Variants of a minibinder against an archaeal DCUN1 domain-containing protein

The target, from a DCUN1 domain-containing protein of a Candidatus Lokiarchaeota archaeon: MDIYHDEDTWETFLDEFYEVFSISDLMKRKIFICGSYLEENFNTLKEIRKEINKSESYLGFFELSFKKTHNENFIFKFDLLARISDEILMIIEHDKGGHMIELGIIISVKDYLEKTMVFVLKNAPMTQMLIRGSLLTPFFMENENLFYFESGTELKTIISMLYFKTNQI

The starting binder, 71 residues long: MSAMELAKEILEEVKKEMKKAVKEGYKELEKKGGPEELSQEFTDFVVGLLIGYSALARELFKLAEEIEEKQ

Computed backbone of the complex, before any changes:
Amino acid sequence: MDIYHDEDTWETFLDEFYEVFSISDLMKRKIFICGSYLEENFNTLKEIRKEINKSESYLGFFELSFKKTHNENFIFKFDLLARISDEILMIIEHDKGGHMIELGIIISVKDYLEKTMVFVLKNAPMTQMLIRGSLLTPFFMENENLFYFESGTELKTIISMLYFKTNQI
Amino acid sequence: MSAMELAKEILEEVKKEMKKAVKEGYKELEKKGGPEELSQEFTDFVVGLLIGYSALARELFKLAEEIEEKQ
């Protein structure tokens, strides 16, 4: 349920949409990059966005890309951005933060589940918790959209291979 | 004017009409008992407009590129 109650909030969202997705970029597929905003983890998200944005076909963005669109209920803002996106990348390096709530929303909404690829840090203690809680199972069963990585370098390599569609093999 | 410039101008005009439609639609929602009761339907409307706008842009730029490649 959304809580946007006034016209100015919707006007701000539209203005930010047009700022984030300029007319020259509007044909690109919109890739919603989700994960932890803790400093080291957010640096990883920024590197991923930079890699994706090298493409002429894709434009990666964050919830923070819409910082003028303020809502006290971050769930509504996440829902709005997830709905306008073409694909969602969920990067899970730890189990502390709002991105775990976002993961729960993605699992609960078929349309979000179908367009989400999840990338999980391998061998982290929280990885076993996610497996035991069956939180990763939908991504494996639905479309095999579950990927593990051991380092930021490997993560960037996996994403580069997925989005640049090389025919090398 | 090039086909690519015309495509961009068309998208600027559609953008203006979309902003107007959202503003007018919100005011109609207020008359019908407020955003809290119909907010999901209005959100669906705005999202649909934005998805459609992106799809239109993709088709217009594809057509413009084809026209300019012929000359």

The binder laid two helices across a mostly helical site. Target W10, F13, L14, F17, Y18, I23, L26 and M27 formed a hydrophobic surface, bordered by charged residues including D15, K30 and R83. All structures and outcomes here were computed, not measured, and real binding may differ. Every edit was made in the binder, on the current lead, which at first was the starting design.

1. E36->I + D44->E + L50->E + R58->Q changed the salt bridge to target R83 (D44), contacts with target F13, L14 and F17 (L50), and a hydrogen bond to target M27 (R58); E36 had no steady partner. Computationally, this design bound far less favorably than the start. It could not be placed reliably. Burying a charge at position 50 was the likeliest cause, though that edit was not isolated.

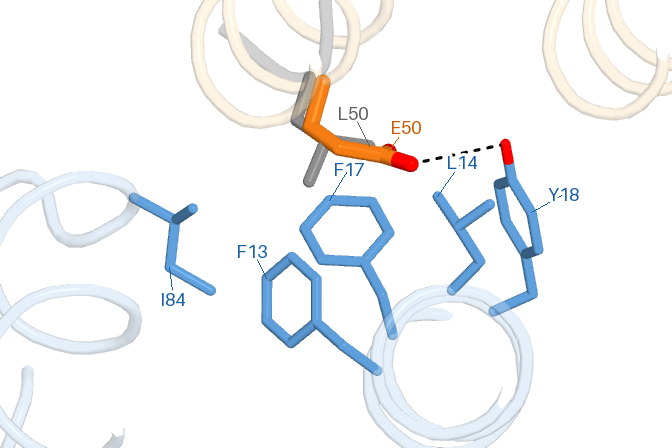
L50->E beside target F13, L14 and F17, with the old side chain gray, the new one orange and target residues blue. The close-ups each come from a single predicted structure, whose polar contacts are dashed; the text goes by what most predictions agree on, which may be fewer bonds.

2. Y26->F removed the hydroxyl from a tyrosine that lay against target H5, D6, E7 and W10 and hydrogen-bonded to the backbone of the first two. The edit left the predicted interaction about the same and was not kept. The ring still met all four residues, suggesting that the lost bonds added little.

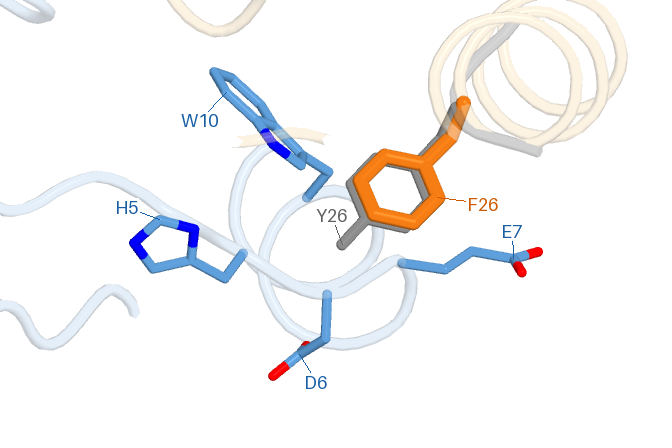
Y26->F beside target H5, D6, E7 and W10.

3. A57->L enlarged a residue resting on target L26. The complex was predicted to form far less readily. The leucine met target Y18 instead, and contacts shifted along the binder's first helix, probably because the extra bulk changed how the binder sat.

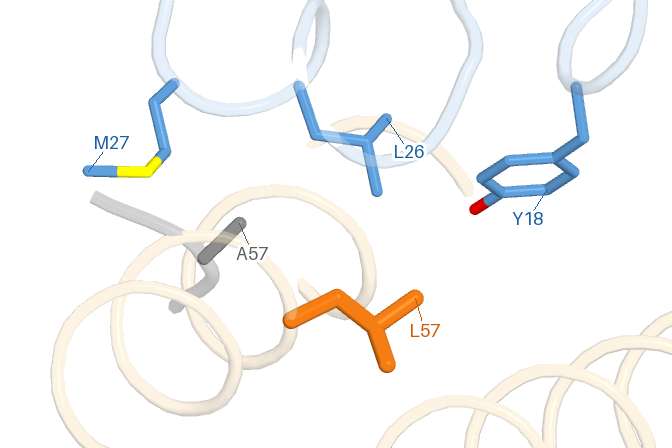
A57->L beside target Y18, L26 and M27.

4. T43->A trimmed a side chain touching target W10. The binder's modelled hold was weaker. Alanine only grazed target Y4, W10, L80 and R83, so looser packing may have been the cost in this particular background.

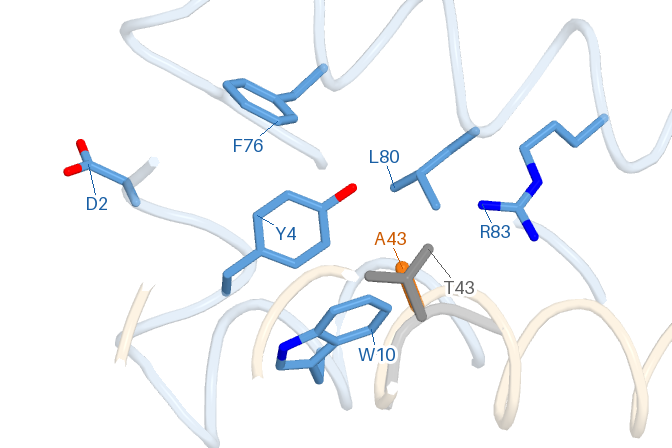
T43->A among target Y4, W10, L80 and R83.

5. D44->P + I51->H replaced the salt-bridge partner of target R83 and an isoleucine that just brushed that arginine. In the calculation, this binder bound less favorably than the current lead. H51 bonded to the backbone of target R83 and touched I84, but the salt bridge went, as did binder R58's bond to target M27. Proline may also have strained the helix.

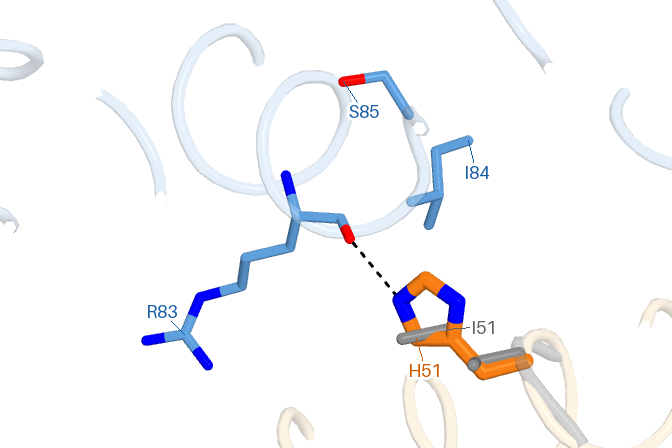
I51->H beside target R83, I84 and S85.

6. K15->V + K19->V replaced two lysines lying against target Y18, with K19 also paired with target D15. Together they greatly weakened the predicted interaction, and no dependable binding geometry emerged. Valine is short, uncharged and a poor helix former, any of which could have mattered.

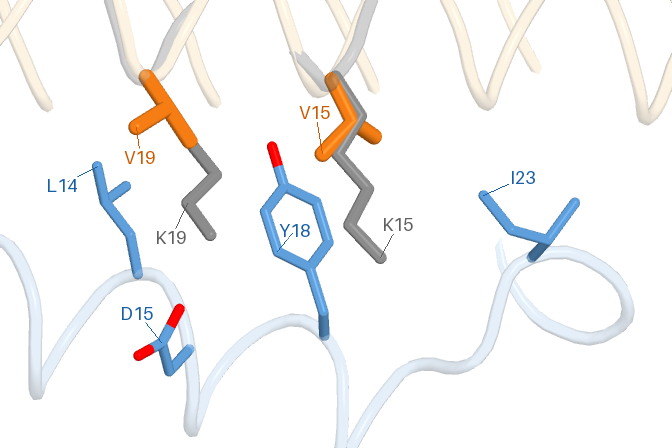
K15->V + K19->V near target L14, D15, Y18 and I23.

7. K19->L + S54->R altered the salt bridge to target D15 and a hydrogen bond to target K30, respectively. The complex was expected to form far less readily, and its arrangement was uncertain. Leucine cannot pair with aspartate, and the arginine may have been repelled by target K30.

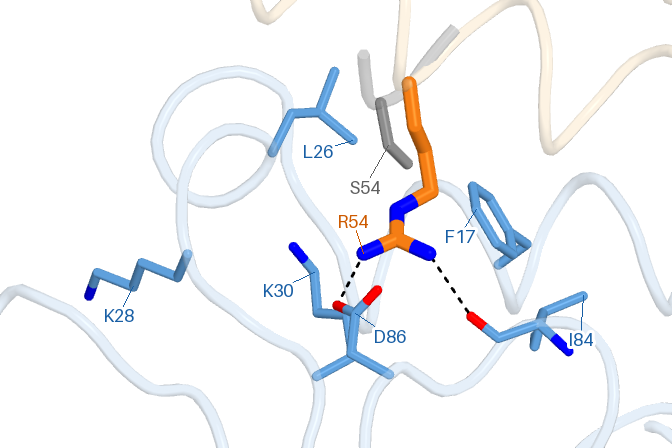
S54->R near target F17, L26, K30 and D86.

8. Y26->V + F42->L + D44->Q + V47->Y changed two aromatics on target W10 and two residues engaging target R83. The computed hold was much weaker. Y47 bonded to target D79 and L42 still reached W10, but V26 lost target H5 and D6, and both the R83 salt bridge and binder S54's bond to target K30 disappeared. Those losses presumably outweighed the gain.

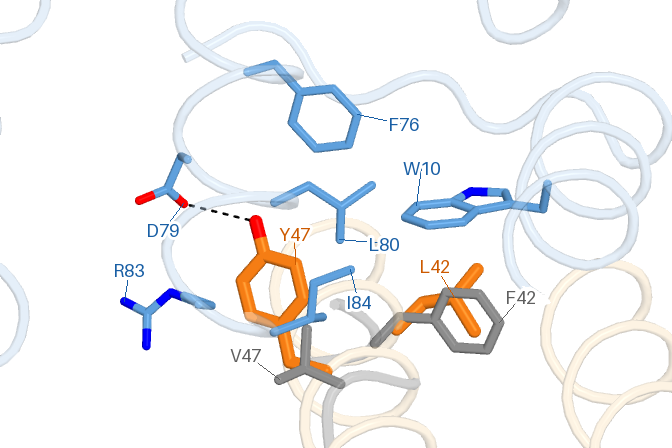
F42->L + V47->Y among target W10, D79, L80 and R83.

9. E12->K + M18->I + Y26->F + T43->A changed residues that touched, in order, target I23, Y18 (faintly), the patch around H5, and W10. Computationally, this design bound more favorably and became the current lead. K12 and A43 kept their partners, I18 skimmed target L14 and Y18, and F26 met target D6, E7 and W10. These contacts did not explain the gain, especially as Y26->F alone had been neutral and T43->A harmful.

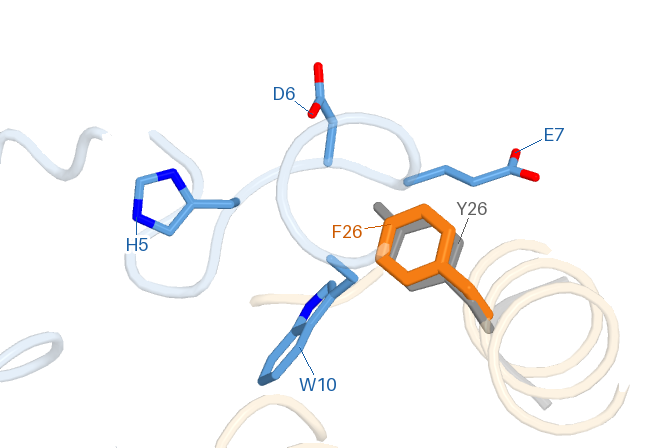
Y26->F against target H5, D6, E7 and W10.

10. V22->I + D44->Q + V47->E + Y53->L edited contacts with target L14 (V22), R83 (D44 and V47), and Y18 and L26 (Y53). The set sharply weakened the modelled interaction. E47 took over the salt bridge to target R83, I22 stayed on L14, and L53 lost target Y18. Moving the charge apparently did not make up for the hydrophobic surface given away.

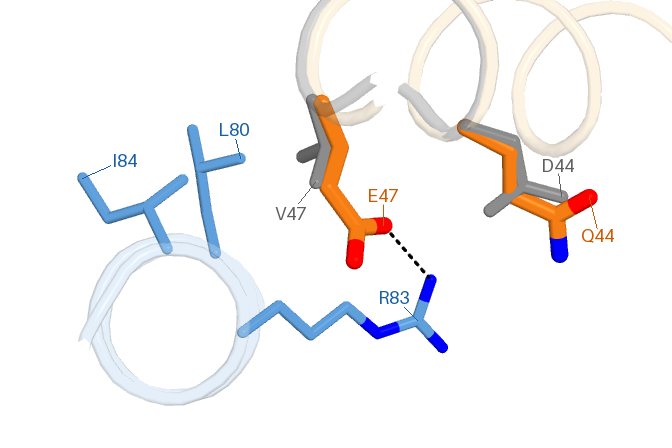
D44->Q + V47->E beside target L80, R83 and I84.

11. A43->T restored threonine where alanine touched target W10. The complex was predicted to form about as readily, so alanine stayed. Threonine met the same tryptophan. Unlike in design 4, both side chains reached it here, which may be why the choice no longer mattered.

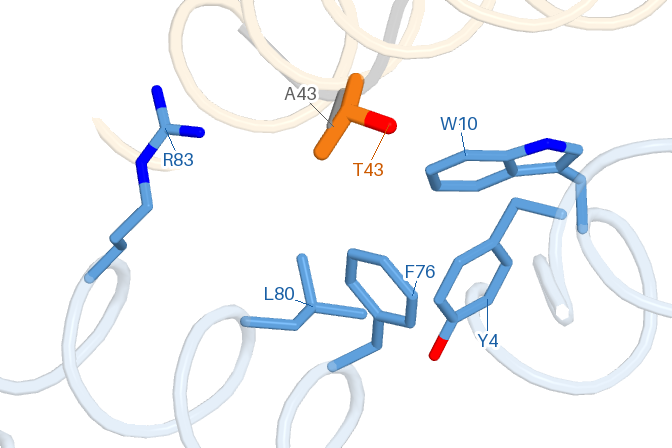
A43->T among target Y4, W10, L80 and R83.

12. L11->G + K19->V + S39->F + F42->Q replaced partners of target I23, D15, Y4 and W10, respectively. The expected hold was far weaker, with no trustworthy placement of the binder. Stripping two hydrophobic side chains and a salt bridge, while putting glycine in a helix, offered several possible causes.

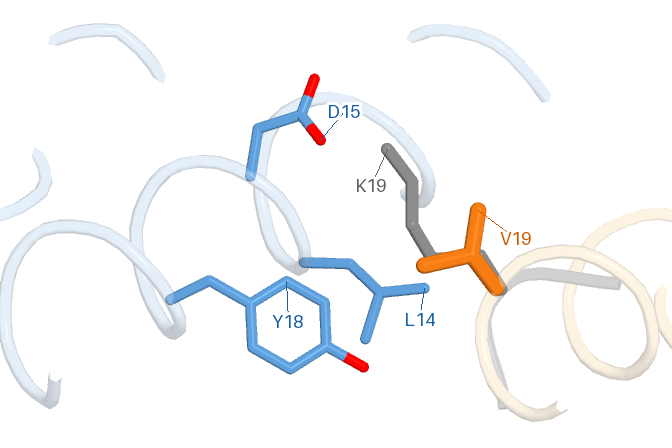
K19->V near target L14, D15 and Y18, with the variant overlaid on the earlier design's pose.

13. K12->E + S39->Q changed residues touching target I23 and Y4. This binder was computed to bind more favorably and became the current lead. E12 stayed on target I23, Q39 added a hydrogen bond to the backbone of target Y4, and binder K15 gained a backbone hydrogen bond with target Y18. Glutamine's longer reach plausibly helped, although the edits were not separated.

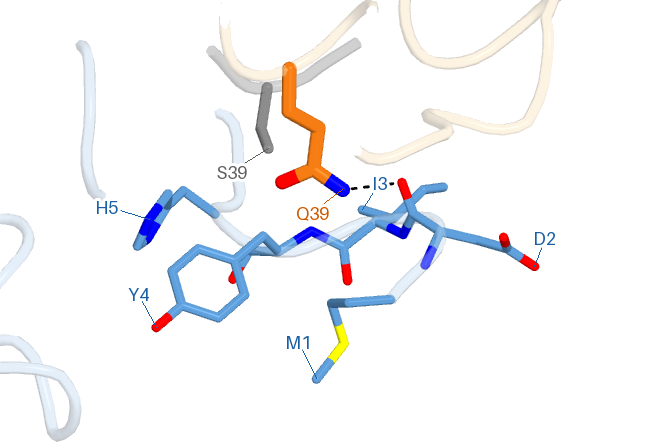
S39->Q beside target I3, Y4 and H5.

14. L11->M + G33->M + A43->Y + V47->E altered contacts with target I23 (L11), W10 (A43) and R83 (V47), plus a loop glycine with no steady partner. The edits greatly weakened the predicted interaction. Y43 left target W10 for F76, D79, L80 and R83, and E47 paired with that arginine, but binder R58 lost target M27 and K28. New contacts at one end of the second helix may have pulled the other end away.

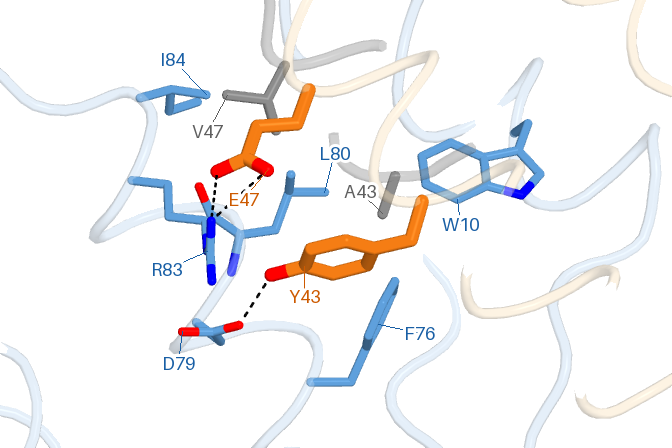
A43->Y + V47->E among target W10, F76, D79, L80 and R83.

15. V22->F + L50->M changed a valine on target L14 and a leucine on target F13, L14 and F17. The modelled complex formed far less readily. Both new residues reached additional partners, yet binder K15, Q39 and R58 lost contacts. The bulkier or longer side chains probably disturbed an already close fit.

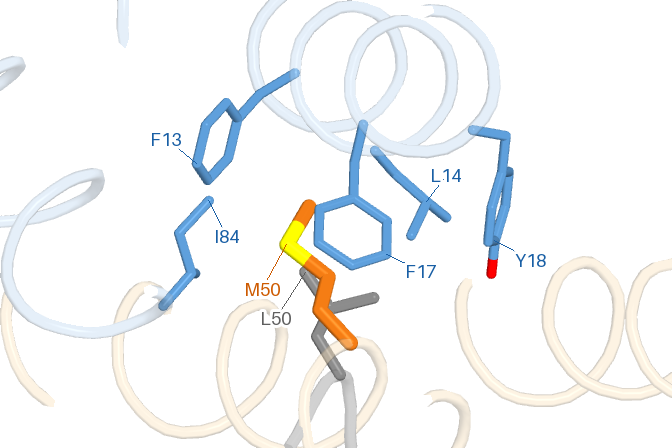
L50->M among target F13, L14, F17 and I84.

16. Y53->H put a smaller ring where tyrosine met target F17, Y18 and L26. The predicted hold was stronger, and this design became the current lead. H53 hydrogen-bonded to target Y18 while staying against it and L26. Binder K15, L50 and A57 gained target I23, Y18 and M27, respectively, suggesting that the compact polar ring let its neighbors settle closer.

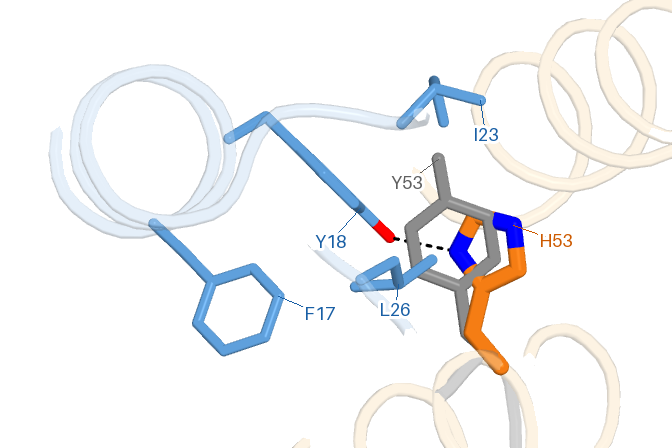
Y53->H beside target F17, Y18, I23 and L26.

17. L11->K + K15->R + V46->A + F61->V edited contacts with target I23 (L11 and K15), Y18 (K15), W10 (V46) and M27 (F61). Computationally, this design bound far less favorably. Each position kept its partners and K11 bonded to the backbone of target I23, but binder K8 lost that residue and V47 lost target I84. Thinner hydrophobic packing was a likely cause.

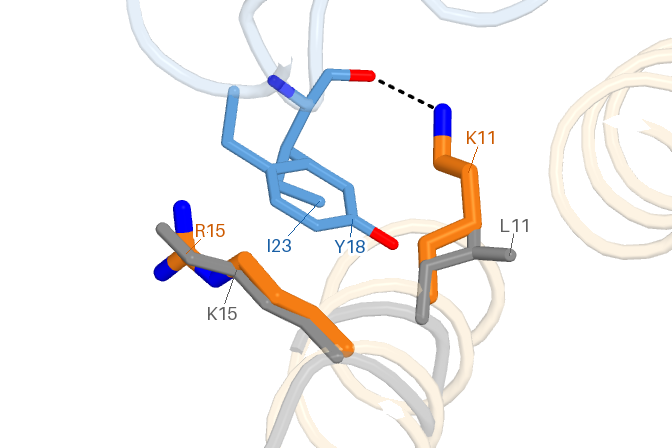
L11->K + K15->R beside target Y18 and I23.

18. L11->A + F26->M + D44->Q + L50->M changed partners of target I23, the patch around H5, R83 and the cluster around F13, in that order. The combination weakened the computed interaction. M26 retained only target E7, and Q44 traded the salt bridge for a hydrogen bond. A11 and M50 kept their partners, so the lost ring and charge seemed the likelier causes.

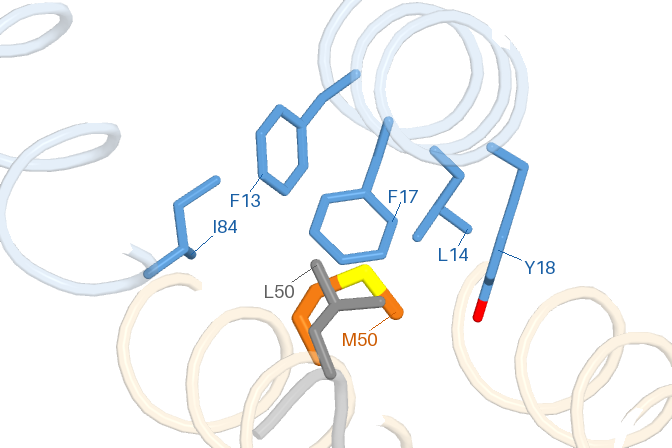
L50->M among target F13, L14, F17 and Y18.

19. E12->K + F26->W + G34->K + Q39->S altered contacts with target I23 (E12) and the patch around H5 (F26 and Q39), plus a loop glycine with no lasting contact. The complex was expected to form about as readily, and the current lead stood. W26 covered target D6, E7 and W10, while S39 lost target H5. Keeping an aromatic ring there may have been enough, though opposing effects could have cancelled.

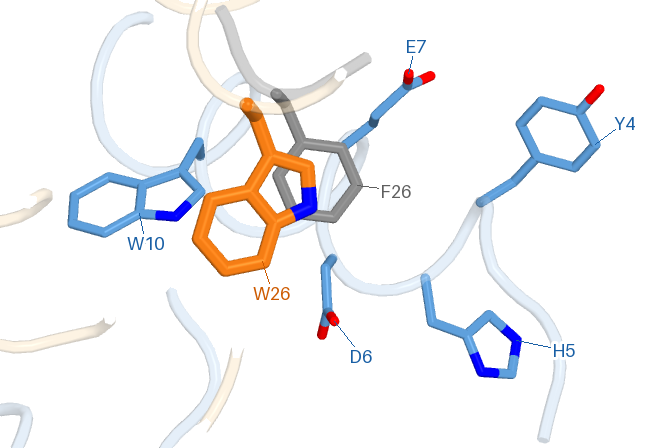
F26->W beside target H5, D6, E7 and W10.

Design 16 was the best overall and was predicted to bind far better than the start. It carried M18->I + Y26->F + S39->Q + T43->A + Y53->H, and its interface was modelled with confidence.

Its sequence: MSAMELAKEILEEVKKEIKKAVKEGFKELEKKGGPEELQQEFADFVVGLLIGHSALARELFKLAEEIEEKQ

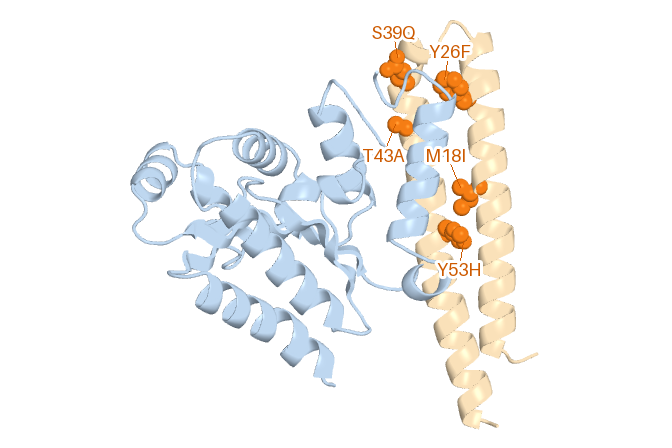
The final complex, with the target pale blue, the binder pale orange and side chains that differ from the start as orange spheres.

The predictions favored a closely fitted hydrophobic center: binder L50 on target F13, L14, F17 and Y18, V22 on target L14, and F42, V46 and an aromatic residue 26 around target W10. Binder L11, F61 and V47 extended this to target I23, M27 and I84, respectively. Single edits gave the clearest guidance, favoring histidine over tyrosine at 53, where it bonded to target Y18, and a small side chain at 57.

At the rim, the predictions favored binder K19 opposite target D15, D44 opposite R83, S54 beside K30, R58 on the M27 backbone and perhaps Q39 near H5, though this evidence came from combined edits. Designs fared worse in the calculations when they put acid at 47 or 50, added bulk at 22 or 57, or gave up the charge at 19 or 44. Extra contacts were no guarantee of improvement when existing ones were lost.